# Reshaping a minibinder for the glycine cleavage system H protein

On one side of the glycine cleavage system H protein, a strand runs into a loop with two consecutive prolines, and a short helical stretch lies alongside. This surface mixes nonpolar side chains, exposed backbone and several acidic residues. It is the patch our 66-residue helical minibinder covers.

Target sequence: MSIPKELKYTRDHEWARLEDDGLITVGVTDYAQESLGAIVYVELPPSGEDVTQDEVFGVIESTKSVSDLFSPITGAVEESNTALIDTPQIINEDCYGYGWIMKVNIESTDELEELLSGSEYEDFLGELDDE

Starting binder: HESPGERRRRFRKLVRSIFWYGGMHLALAAKAFRDNPGKVRENLAIARVLLGRFLAKARELVRAFL

This is the structural model for those sequences.
């Protein structure tokens, strides 16, 4: 189970990366893609759409289930990864890299600092396994 | 209070979003037919679900604009 330490995480299994240009890249964690199974469809937002922290911004569907995607931060969508429309399995293959879902313009990093660190997310996953 | 210029900009954004989601849901339906040739009944069922999802999203966008 991979949990990159430089990322921030939600309890809904999304990750956020602050890029050098100030954009936030968003995707799903290795735990999430493994739990979902083979991903077959995604719903992505257009550039310019507003997203809000902890609110649904899209949908991810596997052969086993359908799940909402919750935004880790508030801002405006800069770009969605349209390669996922034709090739959603990229998320299963490289969820932290080429399987990124959207990039978001934000005005402040305050919300990002509220998210779970890699260590906190790892502890959270340990709590789920105790059940 | 919204100016006429602000309302025109919001309306253009609404239209662009509707076309984006419509195009995306159409592409997803086309993918189902491309990936599963000959499974017409199953693909039509998928397309019907995708149409429903698009219409729900469009309704949400219009509601937020009003």
């Amino acid at each position: 189970m991979s949990i990159p330490k430089e990322l921030k995480y939600t309890r809904d299994h999304e990750w956020a990366r602050l890029e050098d240009d100030g954009l936030i890249t968003v995707g799903v964690t290795d735990y999430a893609q493994e739990s979902l199974g083979a991903i077959v469809y995604v719903e992505l937002p257009p550039s310019g759409e507003d997203v809000t922290q902890d609110e649904v911004f899209g949908v991810i569907e596997s052969t086993k289930s359908v799940s909402d995607l919750f935004s880790p931060i508030t801002g405006a969508v800069e770009e969605s990864n349209t390669a996922l429309i034709d090739t959603p399995q990229i998320i299963n293959e490289d969820c932290y890299g080429y399987g990124w879902i959207m990039k978001v313009n934000i005005e402040s990093t305050d919300e990002l600092e509220e998210l779970l660190s890699g260590s906190e997310y790892e502890d959270f996953l340990g709590e789920l396994d105790d059940e | 209070h919204e100016s006429p210029g602000e309302r025109r900009r919001r309306f253009r954004k609404l239209v662009r979003s509707i076309f984006w989601y419509g195009g995306m849901h159409l592409a997803l339906a086309a993918k189902a037919f491309r990936d599963n040739p000959g499974k017409v009944r199953e693909n039509l069922a998928i397309a019907r679900v995708l149409l429903g999802r698009f219409l729900a999203k469009a309704r949400e966008l219009v509601r937020a604009f009003l």

The structures and binding changes described here all come from computer prediction, and none is measured.

The binder's first helix lies across the target's strand (Y41 and E43), loop (L44 to P46) and helical stretch (I85 and D86). From the second helix, binder R53 forms a salt bridge with target E61. Each variant is made from the best design so far, which we call the template.

## 1. M24Q and K31R

In the binder's first helix, M24 rests against target E43, L44 and I85, and K31 touches target D86. The predicted effect of changing both is unfavorable, so the starting design remains the template. The variant has no reliable placement on the target, and the loss cannot be assigned to either change from this pair alone.

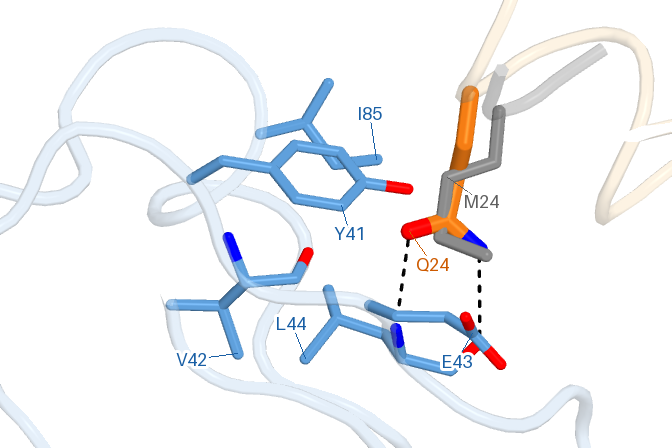
M24Q beside target Y41 to L44 and I85, with the old side chain in gray, the new one in orange and target residues in blue. The close-ups each come from a single predicted structure, whose polar contacts are dashed; the discussion ignores those that don't recur across predictions.

## 2. W20N

Binder W20 lies against target P45 and P46 and hydrogen-bonds to the backbone of L44. With asparagine there, the binder is predicted to associate far less readily than the template, and its position becomes uncertain. Aromatic rings stack well on prolines, and asparagine is probably too small to cover them or reach the same backbone.

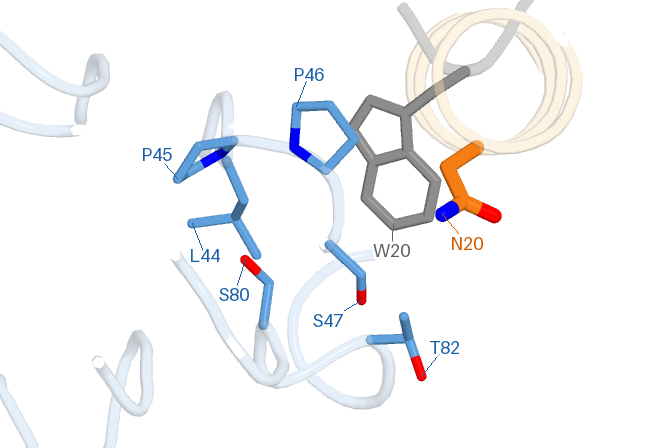
W20N with target L44 to S47, S80 and T82.

## 3. R34K

Binder R34, at the far end of the first helix, forms a salt bridge with target D86. Following R34K, the binder is expected to hold about as tightly as before, and the template keeps its arginine. Lysine finds no lasting partner, which suggests that this salt bridge contributes little.

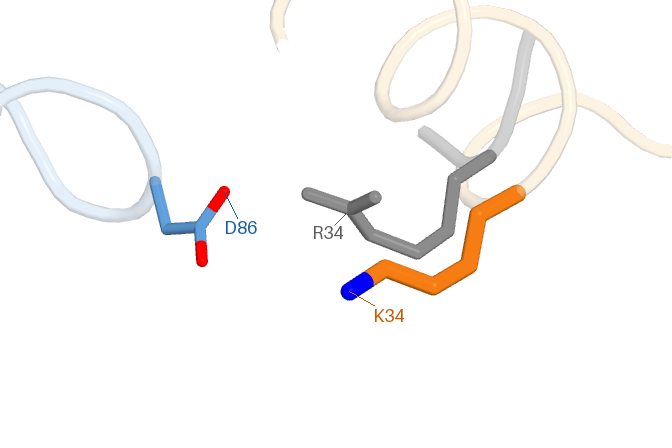
R34K next to target D86.

## 4. K13F

Binder K13 hydrogen-bonds to the backbone of target G48 and pairs with the charge of D50. The computed effect of phenylalanine here is favorable, and K13F joins the template.

The new ring settles against target G48 and E49, while binder R16 gains a hydrogen bond to the backbone of target S47. Together these may outweigh the lysine's polar contacts, which have to compete with water at the edge of an interface.

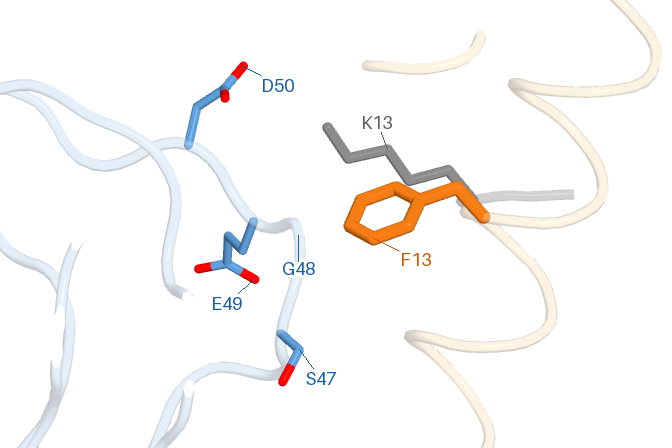
K13F alongside target S47, G48, E49 and D50.

## 5. L28E

Binder L28 touches target Y41 and I85. The glutamate variant is predicted to associate much less readily and is dropped. No dependable bound structure emerges, but a negative charge is probably costly between two largely nonpolar side chains on an already acidic surface.

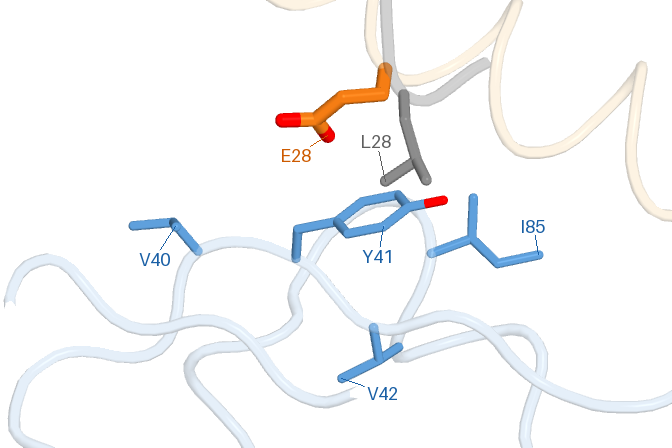
L28E among target V40, Y41, V42 and I85.

## 6. K31Q

In the current template, binder K31 leans on target D86 and P88. After the change to glutamine, binding is expected to be far weaker, so lysine stays. The variant cannot be placed with confidence. Glutamine is shorter and neutral, and the likely loss is a positive charge near D86.

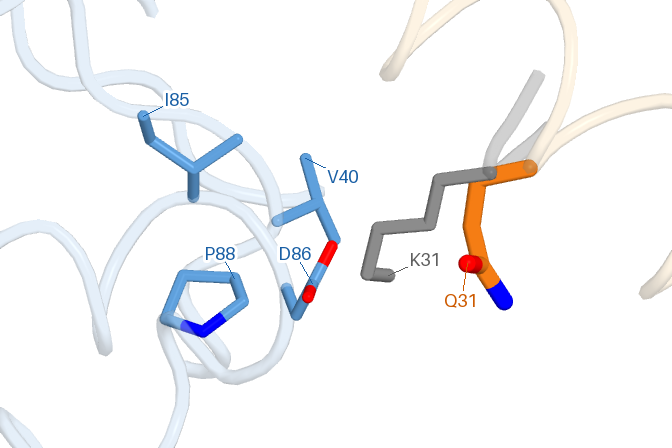
K31Q with target V40, I85, D86 and P88.

## 7. M24Q

This time glutamine replaces binder M24, the neighbor of target E43, L44 and I85, with no second change. The predicted effect is unfavorable, and the template keeps methionine.

Q24 still touches L44 and I85 and adds a hydrogen bond to the L44 backbone, but it leaves E43. Nearby, binder H25 picks up target Y41, while binder L28 loses I85. The new hydrogen bond apparently does not make up for methionine's nonpolar fit.

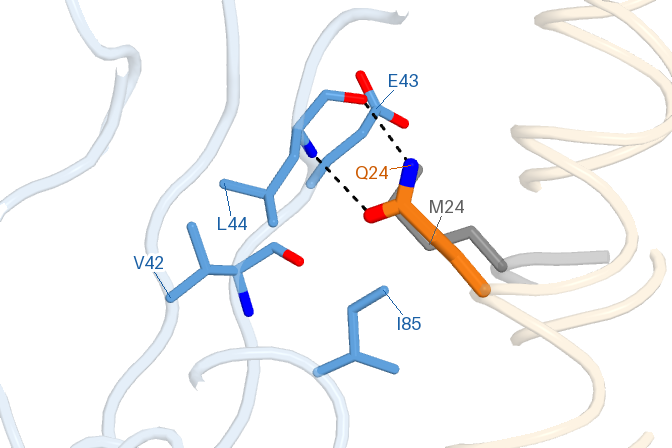
M24Q facing target V42, E43, L44 and I85.

## 8. R16L and Y21H

Binder R16 bonds to the backbone of target S47. Binder Y21 covers target E43, P45 and P46 and hydrogen-bonds to E49. The double variant is modelled as associating far less readily and is set aside. Its contacts are uncertain. Leucine cannot make arginine's hydrogen bond and histidine lacks tyrosine's reach, so either or both could be responsible.

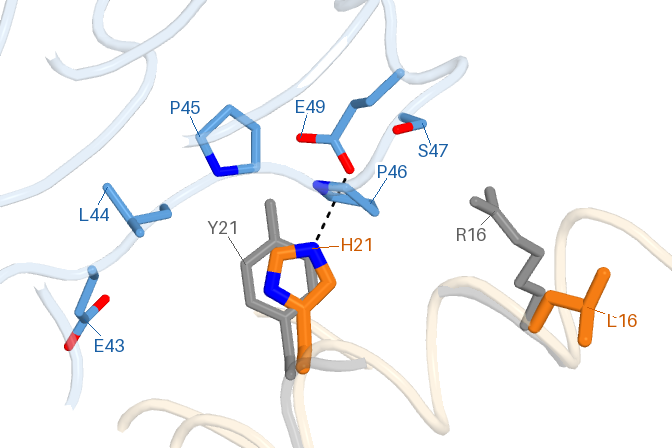
Y21H and R16L with target E43 to S47 and E49.

## 9. R16D and W20V

These changes replace binder R16, bonded to the target's S47 backbone, and W20, which in this template bonds to the L44 backbone and touches L44, P45, P46 and T82. Following both, the binder is expected to bind much less tightly, and neither is kept.

No convincing arrangement of the complex appears. Valine probably leaves the prolines uncovered, and aspartate brings negative charge toward an acidic target, but the two effects cannot be separated.

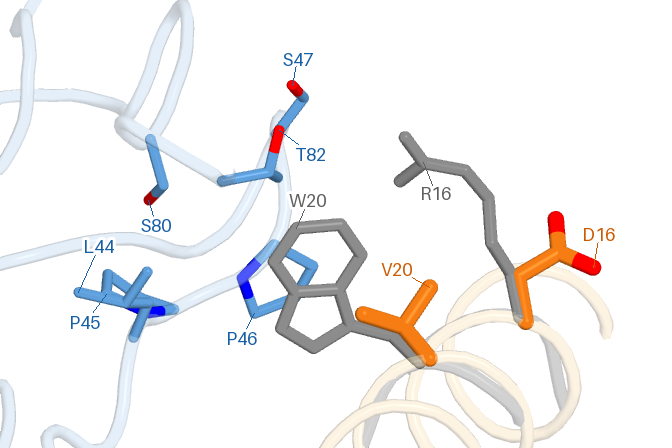
W20V and R16D laid onto the earlier design's pose, with target L44 to S47, S80 and T82.

## 10. F13I and Y21F

Binder F13 rests on target G48 and E49, and Y21 hydrogen-bonds to that same E49 while covering E43 and the prolines. The computed effect of the pair is strongly unfavorable, leaving the template unchanged.

The variant's position is unresolved. Y21F removes only a hydroxyl, the group that bonds to E49, while F13I trades a flat ring for a branched chain. Either loss might matter.

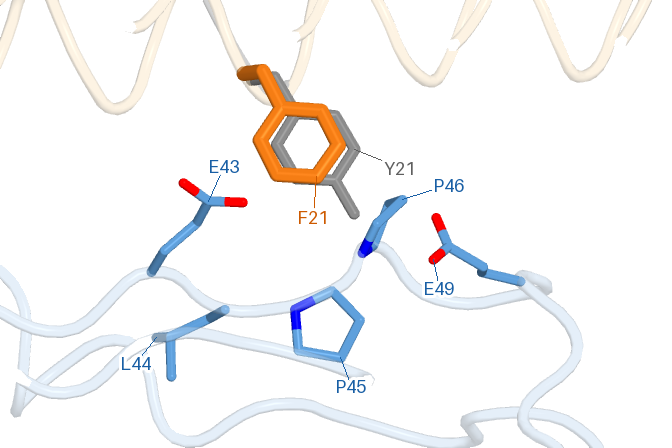
Y21F near target E43 to P46 and E49.

## 11. Y21R

Here only binder Y21 changes, with its ring against target E43, P45 and P46 and its hydroxyl at E49. The arginine variant is predicted to associate far less readily, so tyrosine stays. There is no trustworthy structure to inspect, but a positive charge near two glutamates seems a poor substitute for a ring that fits the loop.

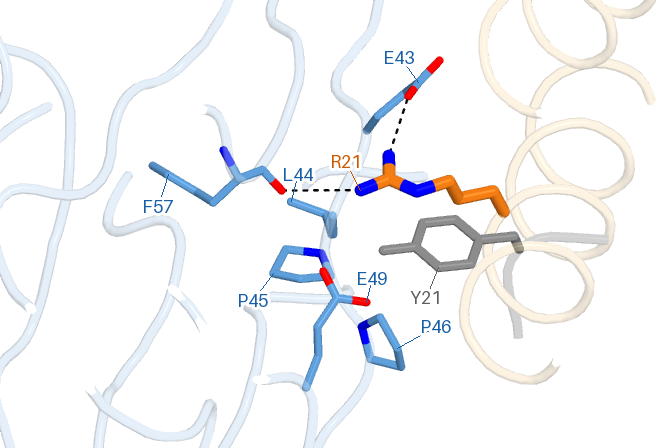
Y21R with target E43 to P46, E49 and F57.

## 12. H25F and L28Q

Binder H25 touches target E43, and L28, one helical turn along, touches Y41 and I85. With both changed, the binder is expected to bind more tightly, and this variant becomes the template.

F25 stays against E43. Q28 keeps both of leucine's partners and adds a hydrogen bond to the backbone of target V42. A neutral amide can donate a hydrogen bond to a strand's edge, which the charged glutamate of variant 5 cannot. That may help, although F25 could equally account for the gain.

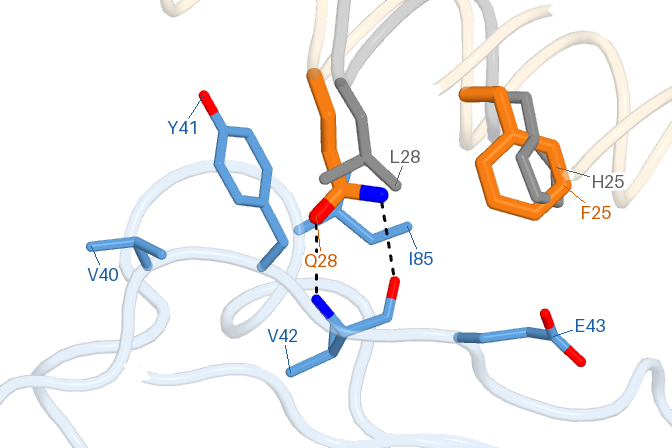
L28Q and H25F along target V40 to E43 and I85.

## 13. M24L

Binder M24 still meets target E43, L44 and I85 in the new template. The predicted effect of leucine is unfavorable, and the change is discarded.

L24 touches only L44 and I85. Binder F25 loses E43, and Q28 gives up its packing against I85 and moves its hydrogen bond from the V42 backbone to that of I85. Leucine is also nonpolar, so its branched shape is the likely problem.

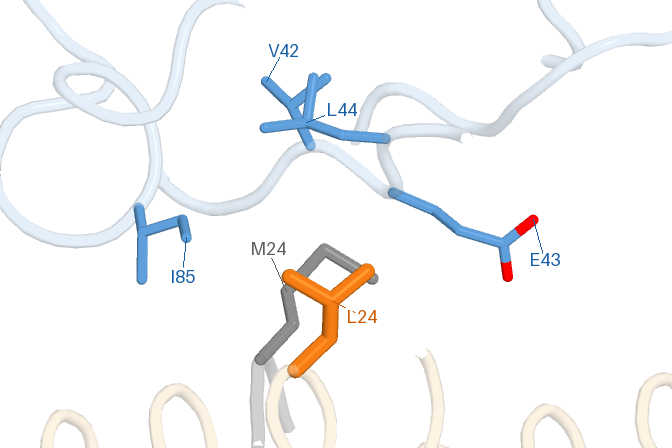
M24L beside target V42, E43, L44 and I85.

## 14. M24L and Q28E

Leucine again replaces binder M24 against target E43, L44 and I85, while glutamate replaces Q28, which touches Y41 and I85 and bonds to the V42 backbone. This variant is predicted to associate much less readily and is not carried forward.

It has no reliable bound position. The loss is larger than with M24L alone, which points to Q28E and, as in variant 5, to a site that disfavors negative charge.

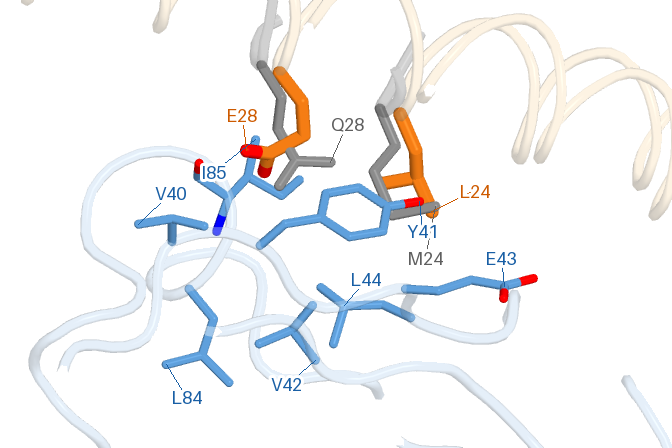
Q28E and M24L with target V40 to L44, L84 and I85.

## 15. E60R

Binder E60 sits on the second helix and has no consistent contact with the target. Following E60R, expected binding is about the same, and the template stands. Arginine finds no partner either, suggesting that positive charge does little this far from the acidic surface.

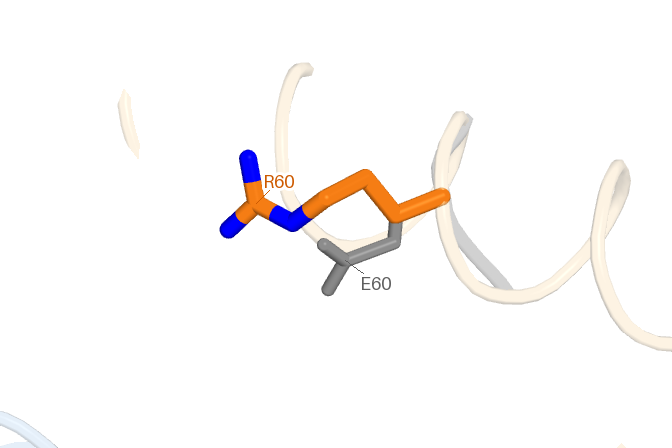
E60R, with no target residue close enough to be drawn.

## 16. M24I

Isoleucine now takes the place of binder M24 against target E43, L44 and I85. Its computed effect is unfavorable, so methionine remains.

I24 reaches only I85. Binder F25 again loses E43, and Q28 again switches its hydrogen bond from target V42 to I85. A side chain that branches close to the backbone probably cannot span the space that methionine fills.

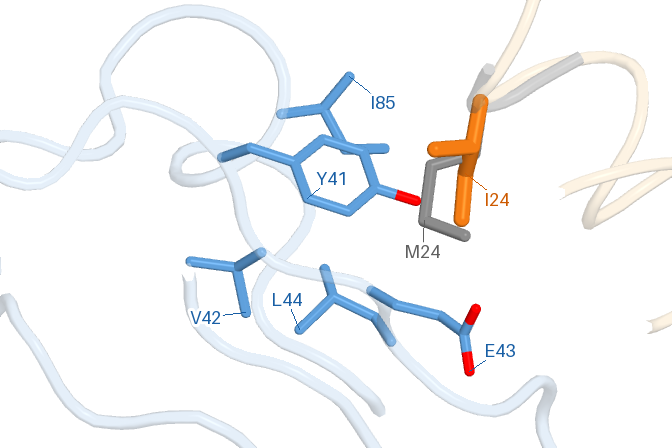
M24I with target Y41 to L44 and I85.

## 17. K31R

Binder K31 touches target D86 in this template. The arginine variant is predicted to associate more readily and becomes the new template.

R31 lies against target D86 and P88 and hydrogen-bonds to the backbones of V40 and D86. Arginine keeps the positive charge, and its broad tip seems able to bridge the strand and the helical stretch. The same change was part of the predicted loss in variant 1, but there it came with M24Q, which is unfavorable by itself in variant 7.

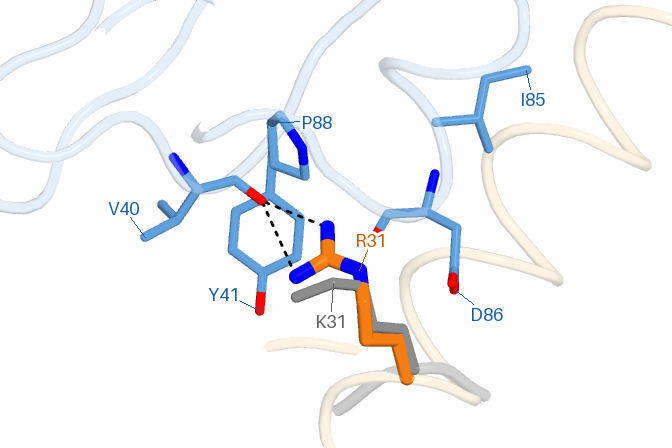
K31R among target V40, Y41, I85, D86 and P88.

## 18. M24L

With R31 in place, binder M24 still contacts target E43, L44 and I85. After the change to leucine, the binder is expected to bind less tightly, and the template keeps M24.

This time leucine retains all of methionine's partners, and binder W20 gains packing against target L44, so the contacts do not fully explain the result. Binder F25 does lose E43 once more, hinting that branching at position 24 disturbs its neighbor.

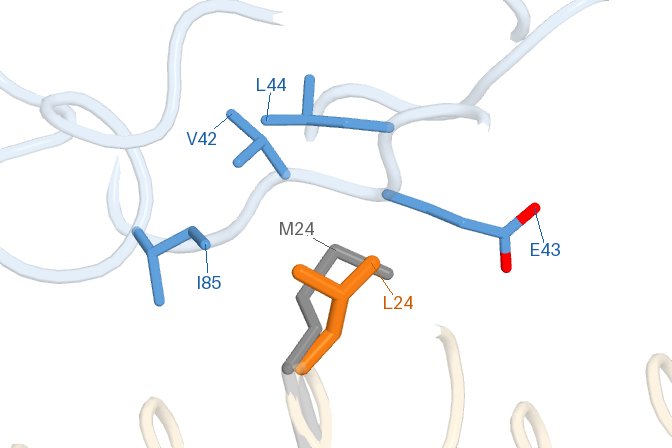
M24L against target V42, E43, L44 and I85.

## What this target wants from a binder

The best design is variant 17, which carries K13F, H25F, L28Q and K31R. It is predicted to bind far better than the starting design, and its interface is modelled with confidence.

Final binder: HESPGERRRRFRFLVRSIFWYGGMFLAQAARAFRDNPGKVRENLAIARVLLGRFLAKARELVRAFL

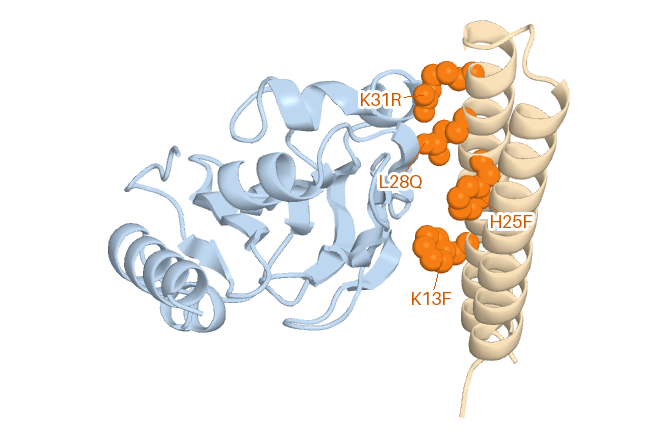
The whole final complex, with the target in pale blue, the binder in pale orange and the side chains that differ from the start as orange spheres.

The first helix carries most of the interface. Along the target's proline loop, the predictions favor aromatic side chains that also make hydrogen bonds: binder W20 to the L44 backbone and Y21 to E49. Just beyond, they prefer phenylalanine to lysine at binder position 13, with R16 reaching the target's S47 backbone.

In the middle, they favor a flexible, unbranched, nonpolar side chain at binder position 24, where methionine beats glutamine, leucine and isoleucine. F25 and Q28 are favored as a pair, with the neutral amide bonding to the target's strand. Position 31 appears to need a positive charge, and arginine, which also reaches the backbones of target V40 and D86, does best of the residues tried.

The second helix adds contacts whose value is untested: binder I46 and L50 against target Y41, and salt bridges from R53 to target E61 and from K57 to target E43.

The predictions argue against shrinking W20, replacing Y21, branching at position 24, putting an acid at 28 or neutralizing 31. Although the target is acidic, charge alone seems to buy little, as R34K and E60R suggest. What the predictions favor is a close fit, supported by hydrogen bonds to the target's exposed backbone.